Mutations in a nanobody designed against an ATP synthase delta/epsilon subunit domain

The target was the N-terminal domain-containing protein of the ATP synthase F1 delta/epsilon subunit from a Candidatus Saccharibacteria bacterium: MAFGKKKAAVAPKEEAKPQKKEELKDEKGKPLMHVKVYAPFKNYFDEPAYSISAENHTGPFDILPRHHNFMTLMSACEMKIVAPTGDKTIRITRAVMHVKADQVVVFLDV

The starting binder was a nanobody (VHH), numbered sequentially here: DVQLQASGGGSVQAGGSLRLSCVASQNISSAYLLGWYRQVPGSQRERVALIFEDLTYYAGSVEGRFTISRDNAKNSIYLQMNNLKPEDSAVYYCRAILGRDYWGQGTQVTVSS

In silico complex, binder last:
């Protein structure tokens, strides 16, 4: 895993305590991010992904690796995840998505 | 079962502050979600401020003015509301998801212009 990073000159956030690994990539160096989608008693997805597509109050949006910090309420939609293990679609009714440092967490039923 | 008791509502002039408290009858440290919601008559209950694990979310209309916090030792969830506006008038409900979904009884907040 390549650590191609230089200290963010003025990183303003105290997001999820940035600790270890810098960047996820597949075997060909294509960027990945870790995506976890879960509800109180069920894990729907917990794998690396190339992209995630969803909707919020402003309409459709996409999240890719290296995305800046982002948290949003999701609208009802079919959330699409493109991943090395194949594409997945998860129907969202109500959720909050949090994006930070190549980690995407989707909290369902909130 | 878990019971949530909300308190701290009241009447205040615009620009004022209130602090809501919600006490749970059981430990809240493992909650999937802790939060405050609000509802005005005739409208759907809307999210105000949420804690999931160590992350927080604020509705855009309250960001910068409201602060959610928790005290696990007291099994309590708080909402500090500053610079209140008439639009903040509502019944405020605390919520905890602790294996099951629990709601407090609500506490009225009324902000006069």
């Amino acid at each position: 895993m390549a650590f191609g990073k230089k200290k963010a000159a003025v990183a303003p956030k105290e997001e999820a305590k940035p600790q270890k690994k810098e960047e996820l990539k597949d075997e060909k160096g294509k960027p990945l991010m870790h995506v976890k989608v879960y509800a109180p008693f069920k894990n729907y997805f917990d794998e690396p992904a190339y992209s995630i597509s969803a909707e919020n109050h402003t309409g459709p949006f996409d999240i890719l690796p290296r995305h800046h910090n982002f948290m949003t309420l999701m609208s009802a939609c079919e959330m699409k995840i493109v991943a090395p293990t194949g594409d997945k679609t998860i129907r969202i009714t109500r959720a909050v998505m949090h994006v930070k440092a190549d980690q995407v967490v989707v909290f369902l039923d909130v | 079962d878990v019971q949530l008791q909300a308190s701290g509502g009241g009447s205040v002039q615009a620009g004022g502050s209130l602090r809501l408290s919600c006490v749970a009858s059981q430990n809240i440290s493992s909650a999937y979600l802790l939060g405050w919601y609000r509802q005005v008559p005739g409208s759907q209950r809307e999210r105000v401020a949420l804690i999931f694990e160590d992350l927080t979310y604020y509705a855009g209309s309250v960001e910068g003015r409201f602060t959610i916090s928790r005290d696990n030792a007291k099994n309590s969830i708080y909402l500090q509301m500053n610079n209140l506006k008439p639009e903040d008038s509502a019944v405020y409900y605390c919520r905890a998801i602790l294996g099951r979904d629990y709601w407090g009884q609500g506490t009225q907040v009324t902000v006069s212009s």

The site comprised the target's strand residues Tyr38, Ala39, Met71, Leu73, Val96, His98, Phe107 and Leu108, with Pro40 and Val110 in loops. In the starting design, binder Tyr32 hydrogen-bonded to the backbone of Tyr38 and Leu108, while Phe52, Leu55 and Tyr57 of CDR2 gathered around Met71. Binder Leu33 and Arg47 met Val110, and Ile97 rested on Pro40. All structures and effects on binding below were computational predictions, not measurements.

In round 1, the binder was changed by L50T/G99P, and the predicted result was impaired binding. Leu50 in CDR2 had grazed target Val96, and Gly99 in CDR3 had grazed Phe41. The variant could not be placed reliably, a loss these marginal contacts did not explain. The starting design was kept.

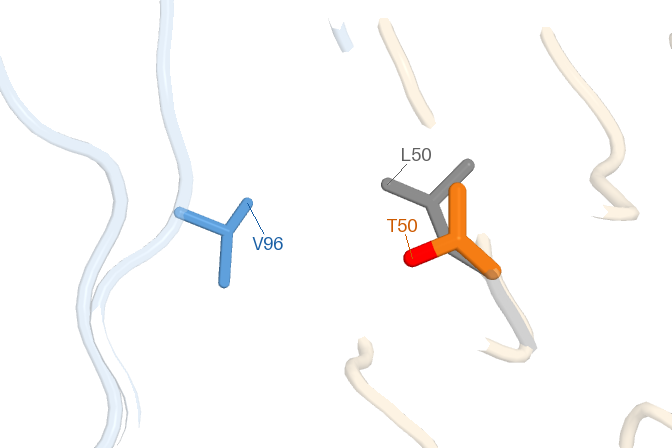
L50T near target Val96, with the designs superposed and the old side chain gray, the new one orange and target residues blue. Here and below, any dashes link polar atoms that lie close in one sampled model; a bond that most other predictions lack is treated as absent in the text.

In round 2, incorporating F52L/L55F was predicted to boost affinity. Leu52 kept the phenylalanine's contacts with target Val96 and Phe107 but exchanged Met71 for Val110, while Phe55 packed only on His98. Swapping the ring and the branched chain may have suited this largely nonpolar surface, although neither mutation was isolated. Both were carried forward.

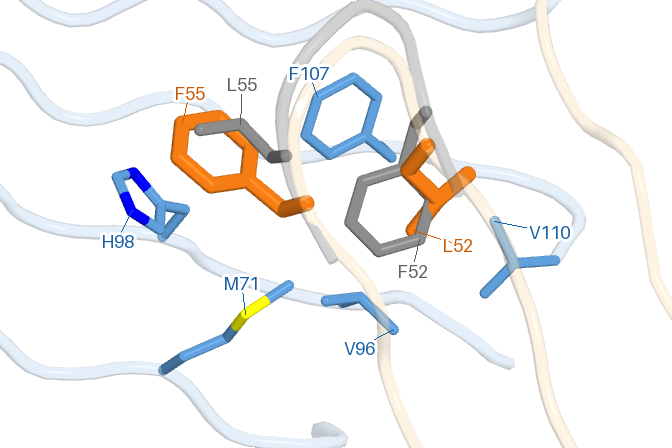
F52L/L55F with target Met71, Val96, His98, Phe107 and Val110.

In round 3, Y32R/D101Q was a probable large impairment. Tyr32 in CDR1 had combined its backbone hydrogen bonds with packing on target Tyr38, Ala39, Pro40 and Phe107, whereas Asp101 in CDR3 had no consistent contact. No dependable binding mode remained, perhaps because a flexible, charged arginine replaced the ring poorly. The pair was discarded.

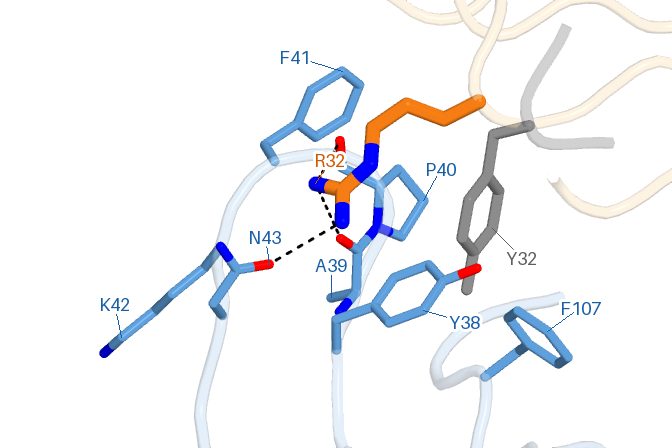
Y32R with target Tyr38, Ala39, Pro40 and Phe107.

In round 4, the binder received L52N/F55D/T56S, and modelled binding fell sharply. Leu52 had covered target Val96, Phe107 and Val110, Phe55 had lain on His98, and Thr56 had brushed Met71. The variant had no well-defined position and was dropped. Burying an amide and a carboxylate against this surface would probably have cost hydration with little in return.

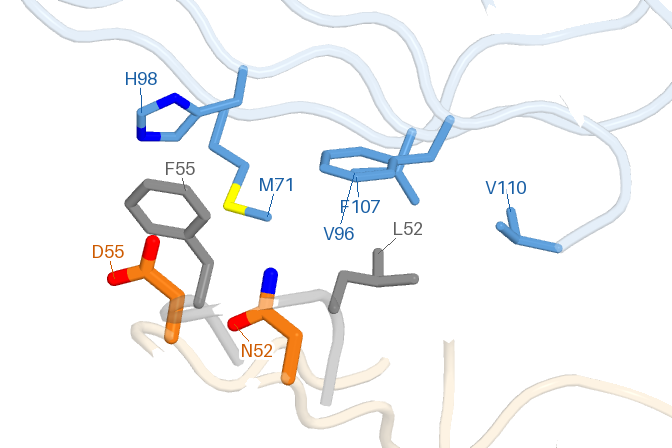
L52N/F55D with target Met71, Val96, His98, Phe107 and Val110, designs superposed.

In round 5, introducing E53K/I97L/L98G was expected to raise affinity greatly. Lys53 in CDR2 gave up the glutamate's hydrogen bond to target Tyr38 but packed on Tyr38 and Phe107. In CDR3, Leu97 retained Pro40, and Gly98 lightly touched Pro40 and Phe41, where leucine had made no lasting contact. Removing that side chain may have let the loop approach, though the credit could not be divided. This became the best design so far.

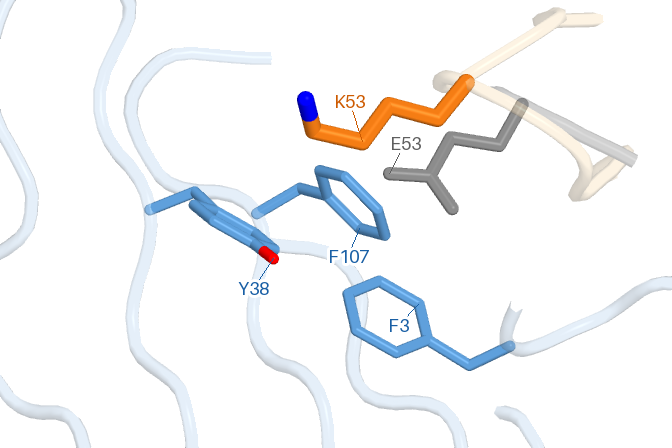
E53K with target Tyr38 and Phe107.

In round 6, L33Y/L52F/F55G was a probable major setback. Leu33 in CDR1 had packed on target Val110, and Leu52 on Val96, Phe107 and Val110. Phe55 by then spanned Met71, His98, Val105 and Phe107. The variant found no convincing pose and was rejected. Since the starting design had accommodated Phe52, the likelier causes were the gap left by glycine or crowding by tyrosine.

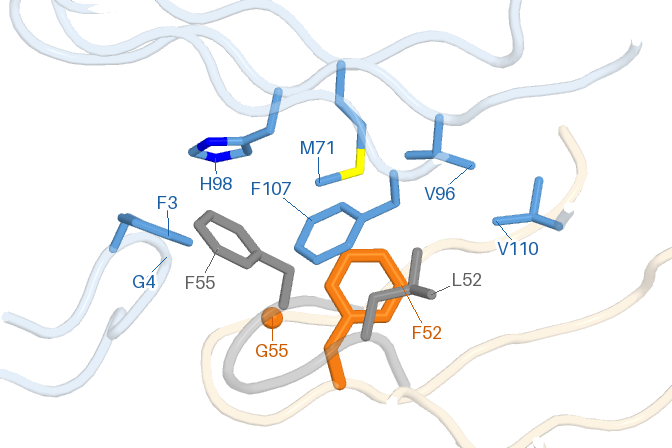
L52F/F55G with target Met71, Val96, His98, Phe107 and Val110, designs superposed.

In round 7, the binder was changed by F55L/G99Q, and predicted binding was enhanced. The pose shifted, with Leu55 keeping target Met71 and His98 but trading Val105 and Phe107 for Asn69 and Phe70. Gln99 packed on Tyr38, where glycine had only skimmed Phe41. Binder Leu33 gained Met71, Val96 and Phe107, while Tyr32 lost its hold on Tyr38 and Ala39. The benefit may have come from this reseating as a whole, and both mutations were retained.

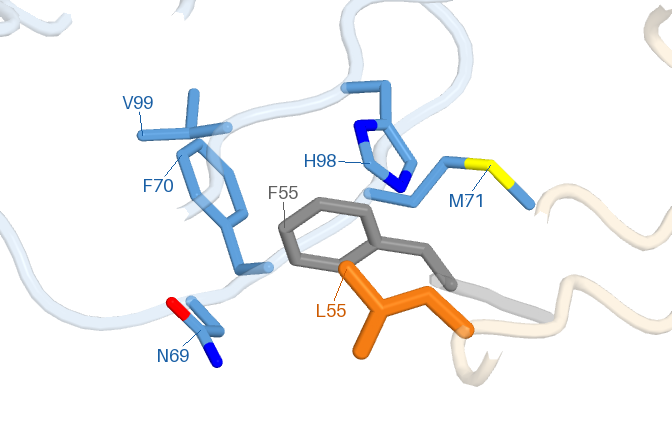
F55L with target Asn69, Phe70, Met71 and His98, designs superposed.

In round 8, incorporating L52P/D54S/G98R was predicted to reduce affinity severely. Leu52 had packed on target His98 and Phe107 and formed a backbone hydrogen bond to His98. Asp54 had made a salt bridge with Lys100, and Gly98 had skimmed Tyr38, Ala39, Pro40 and Phe107. Proline constrains the backbone, serine lacks the charge and arginine needs room, so any of them could have explained the lack of a credible pose. None was kept.

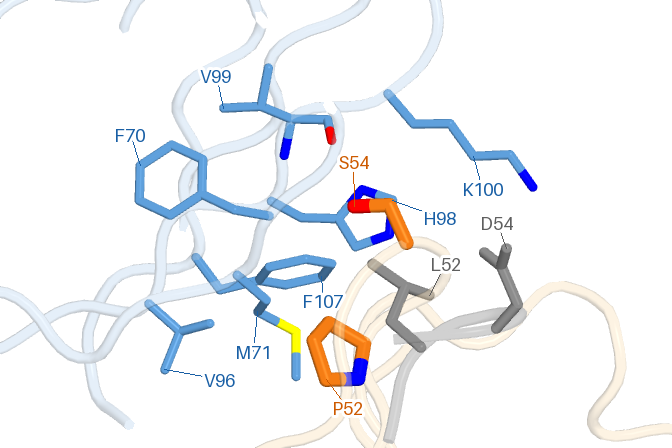
L52P/D54S with target His98, Lys100 and Phe107, designs superposed.

In round 9, G98F/D101Y was a probable large impairment. Gly98 had lain near the target's Tyr38–Pro40 stretch, and Asp101 had come to rest on Pro40. With aromatic rings at both CDR3 positions, the binder could not be docked with confidence, possibly for lack of space. The best design so far stood.

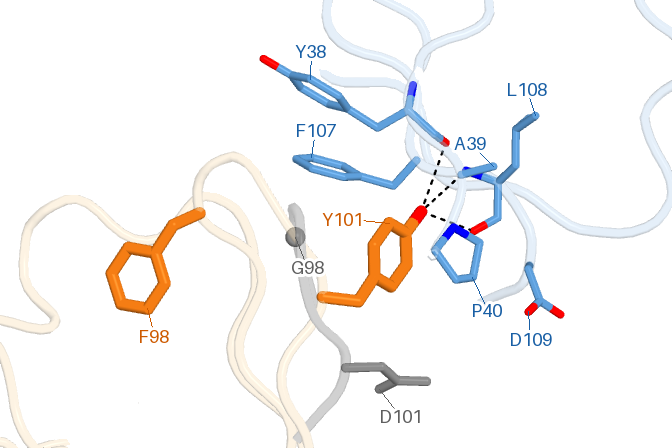
G98F/D101Y with target Tyr38, Ala39, Pro40 and Phe107.

In round 10, the binder received L33A/L52M, and computed binding weakened. Ala33 merely brushed target Val110, where leucine had covered Met71, Val96 and Phe107. Met52 left His98 and packed on Val96, Phe107 and Val110. As the pose moved, binder Tyr32 regained Tyr38 and Ala39, but Asp54 lost its salt bridge and Leu55 lost Asn69 and Phe70. This resembled the earlier arrangement, suggesting that the replaced leucines had helped sustain the newer one. The variant was set aside.

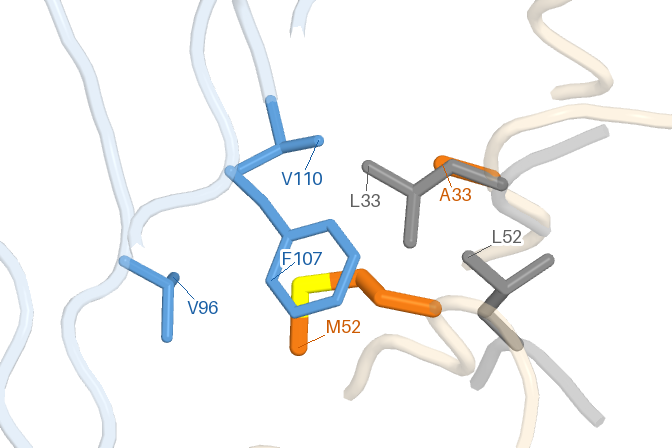
L33A/L52M with target Val96, Phe107 and Val110, designs superposed.

In round 11, introducing L52F/K53N/Q99G was expected to increase affinity. Phe52 stayed on target His98 and Phe107, though without the backbone hydrogen bond. Asn53 packed on His98, whereas lysine had ceased to make a steady contact. Gly99 gave up Tyr38 and formed a main-chain hydrogen bond with the backbone of Phe41. The new contacts plausibly outweighed the lost ones, and all three mutations were carried forward.

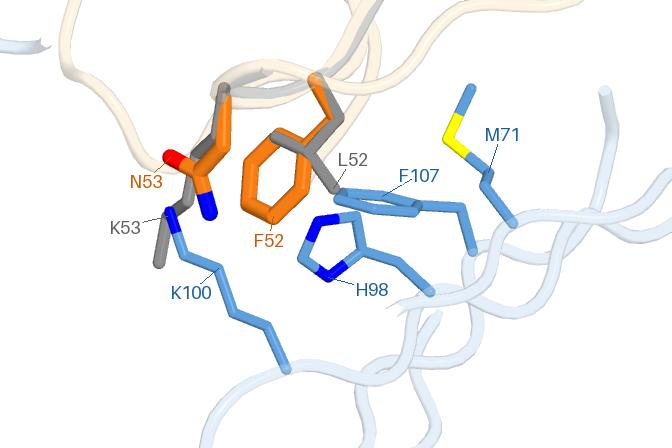
L52F/K53N with target Met71, His98, Lys100 and Phe107, designs superposed.

In round 12, L50I/G98L was a probable heavy loss. Position 50 exchanged faint contacts with target Met71 and Val96 for a faint one with Val110, and Leu98 lost the glycine's light contacts altogether. The binder shifted, Leu33 sliding from Val96 and Phe107 to Val110, Phe52 gaining Val96 and Arg47 losing its packing on Val110. A side chain at 98 may have pushed CDR3 away. Neither mutation was adopted.

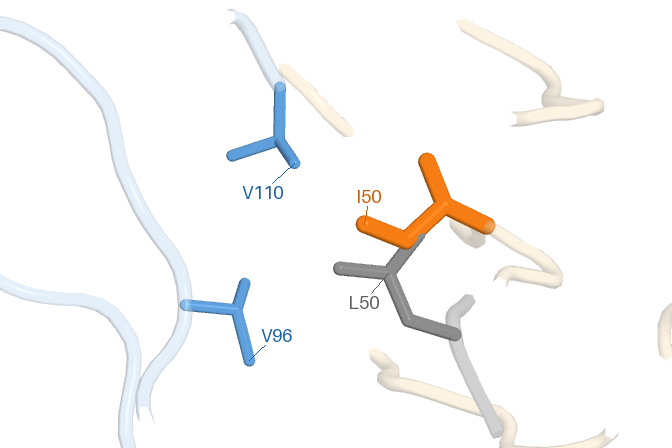
L50I with target Val96 and Val110.

In round 13, the binder was changed by L55F/G99L, and predicted binding declined. Phe55 kept target Asn69, Met71 and His98 but lost Phe70. Leu99 preserved the backbone bond to Phe41 and added packing on Tyr38. These small differences did not clearly explain the result, although Phe55, part of a gain in round 2, may have fitted this pose less well. The pair was dropped.

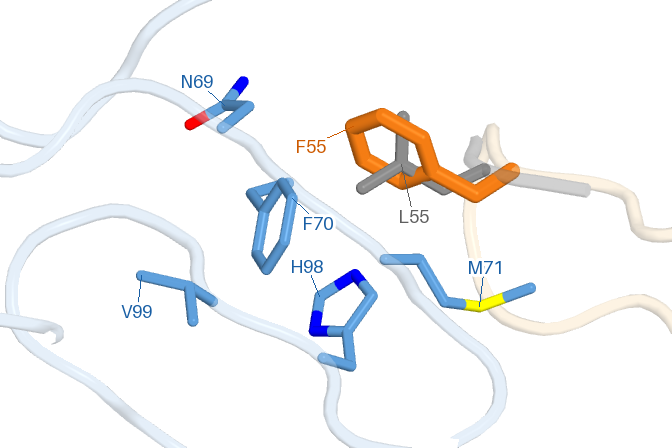
L55F with target Asn69, Phe70, Met71 and His98.

In round 14, incorporating L33Y/L97R/G98L was predicted to lower affinity drastically. Leu33 had packed on target Val96 and Phe107, Leu97 had bridged Pro40 and Val110, and Gly98 had sat beside Pro40. No reliable complex emerged, and the variant was discarded. Enlarging all three residues and putting a charge on a nonpolar patch probably disrupted the fit.

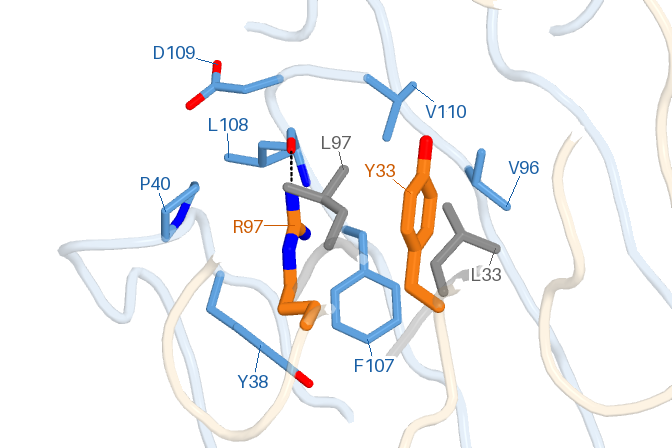
L33Y/L97R with target Pro40, Val96, Phe107 and Val110.

In round 15, L50W/D54N was a probable large impairment. Leu50 had only grazed target Met71 and Val96, and Asp54 had paired with Lys100. The variant could not be positioned confidently and was not retained. Tryptophan may have been too bulky, and neutral asparagine could not preserve the ion pair.

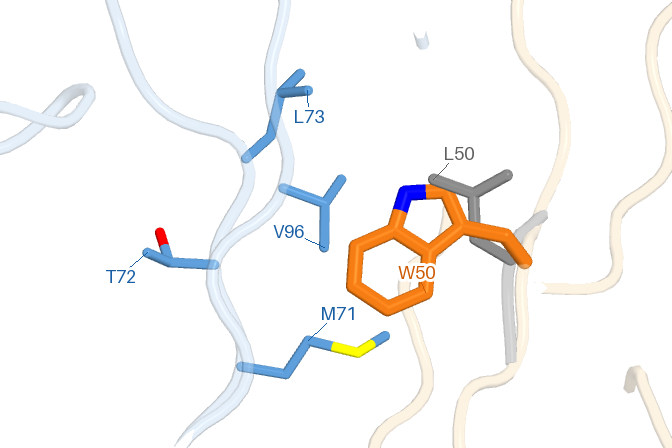
L50W with target Met71, Leu73 and Val96, designs superposed.

In round 16, the binder received Y32L/D54V, and modelled binding dropped steeply. Tyr32 by then only brushed target Phe107, while Asp54 still held Lys100. No trustworthy pose was obtained, and the pair was rejected. Losing the salt bridge was the more evident explanation, although Tyr32 might also have supported the shape of CDR1.

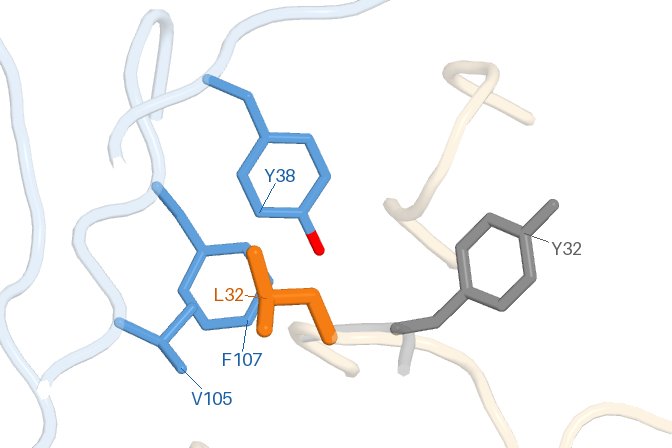
Y32L with target Tyr38, Val105 and Phe107, designs superposed.

The best design overall came from round 11. It had a confidently modelled interface and was predicted to bind far better than the start, although reversions left only E53N/I97L/L98G as net changes: DVQLQASGGGSVQAGGSLRLSCVASQNISSAYLLGWYRQVPGSQRERVALIFNDLTYYAGSVEGRFTISRDNAKNSIYLQMNNLKPEDSAVYYCRALGGRDYWGQGTQVTVSS

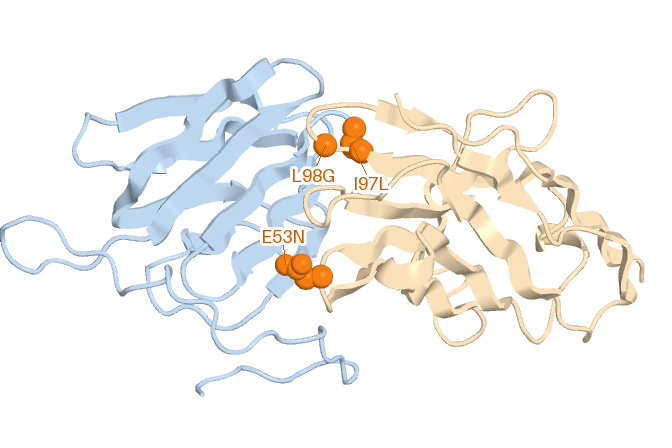
The final complex, with the target pale blue, the binder pale orange and side chains differing from the start as orange spheres.

The predictions favored nonpolar cover across the target's strands. Binder Leu33 lay on Val96 and Phe107, Phe52 on His98 and Phe107, Leu55 on Asn69, Phe70, Met71 and His98, Tyr57 on Leu73, and Leu97 on Pro40 and Val110. Leucine and phenylalanine each served at 52 and 55, depending on the pose. Polar contacts completed the interface, with binder Asp54 paired with Lys100, Asn53 resting on His98, and Ala31 and Gly99 hydrogen-bonding through their backbones to Tyr38 and Phe41. Binder Arg47 and Arg95 bonded to the backbone of Val110 and Asp109, respectively, although Arg47 lay near the like-charged target Arg94.

The predictions also favored glycine at binder position 98 and an acid at 54, since every variant replacing either fared far worse. They disfavored replacing Tyr32, Leu33 or Leu50, putting polar residues or proline at 52, aspartate or glycine at 55, or arginine at 97. Because mutations always came in groups, each of these preferences remained an inference.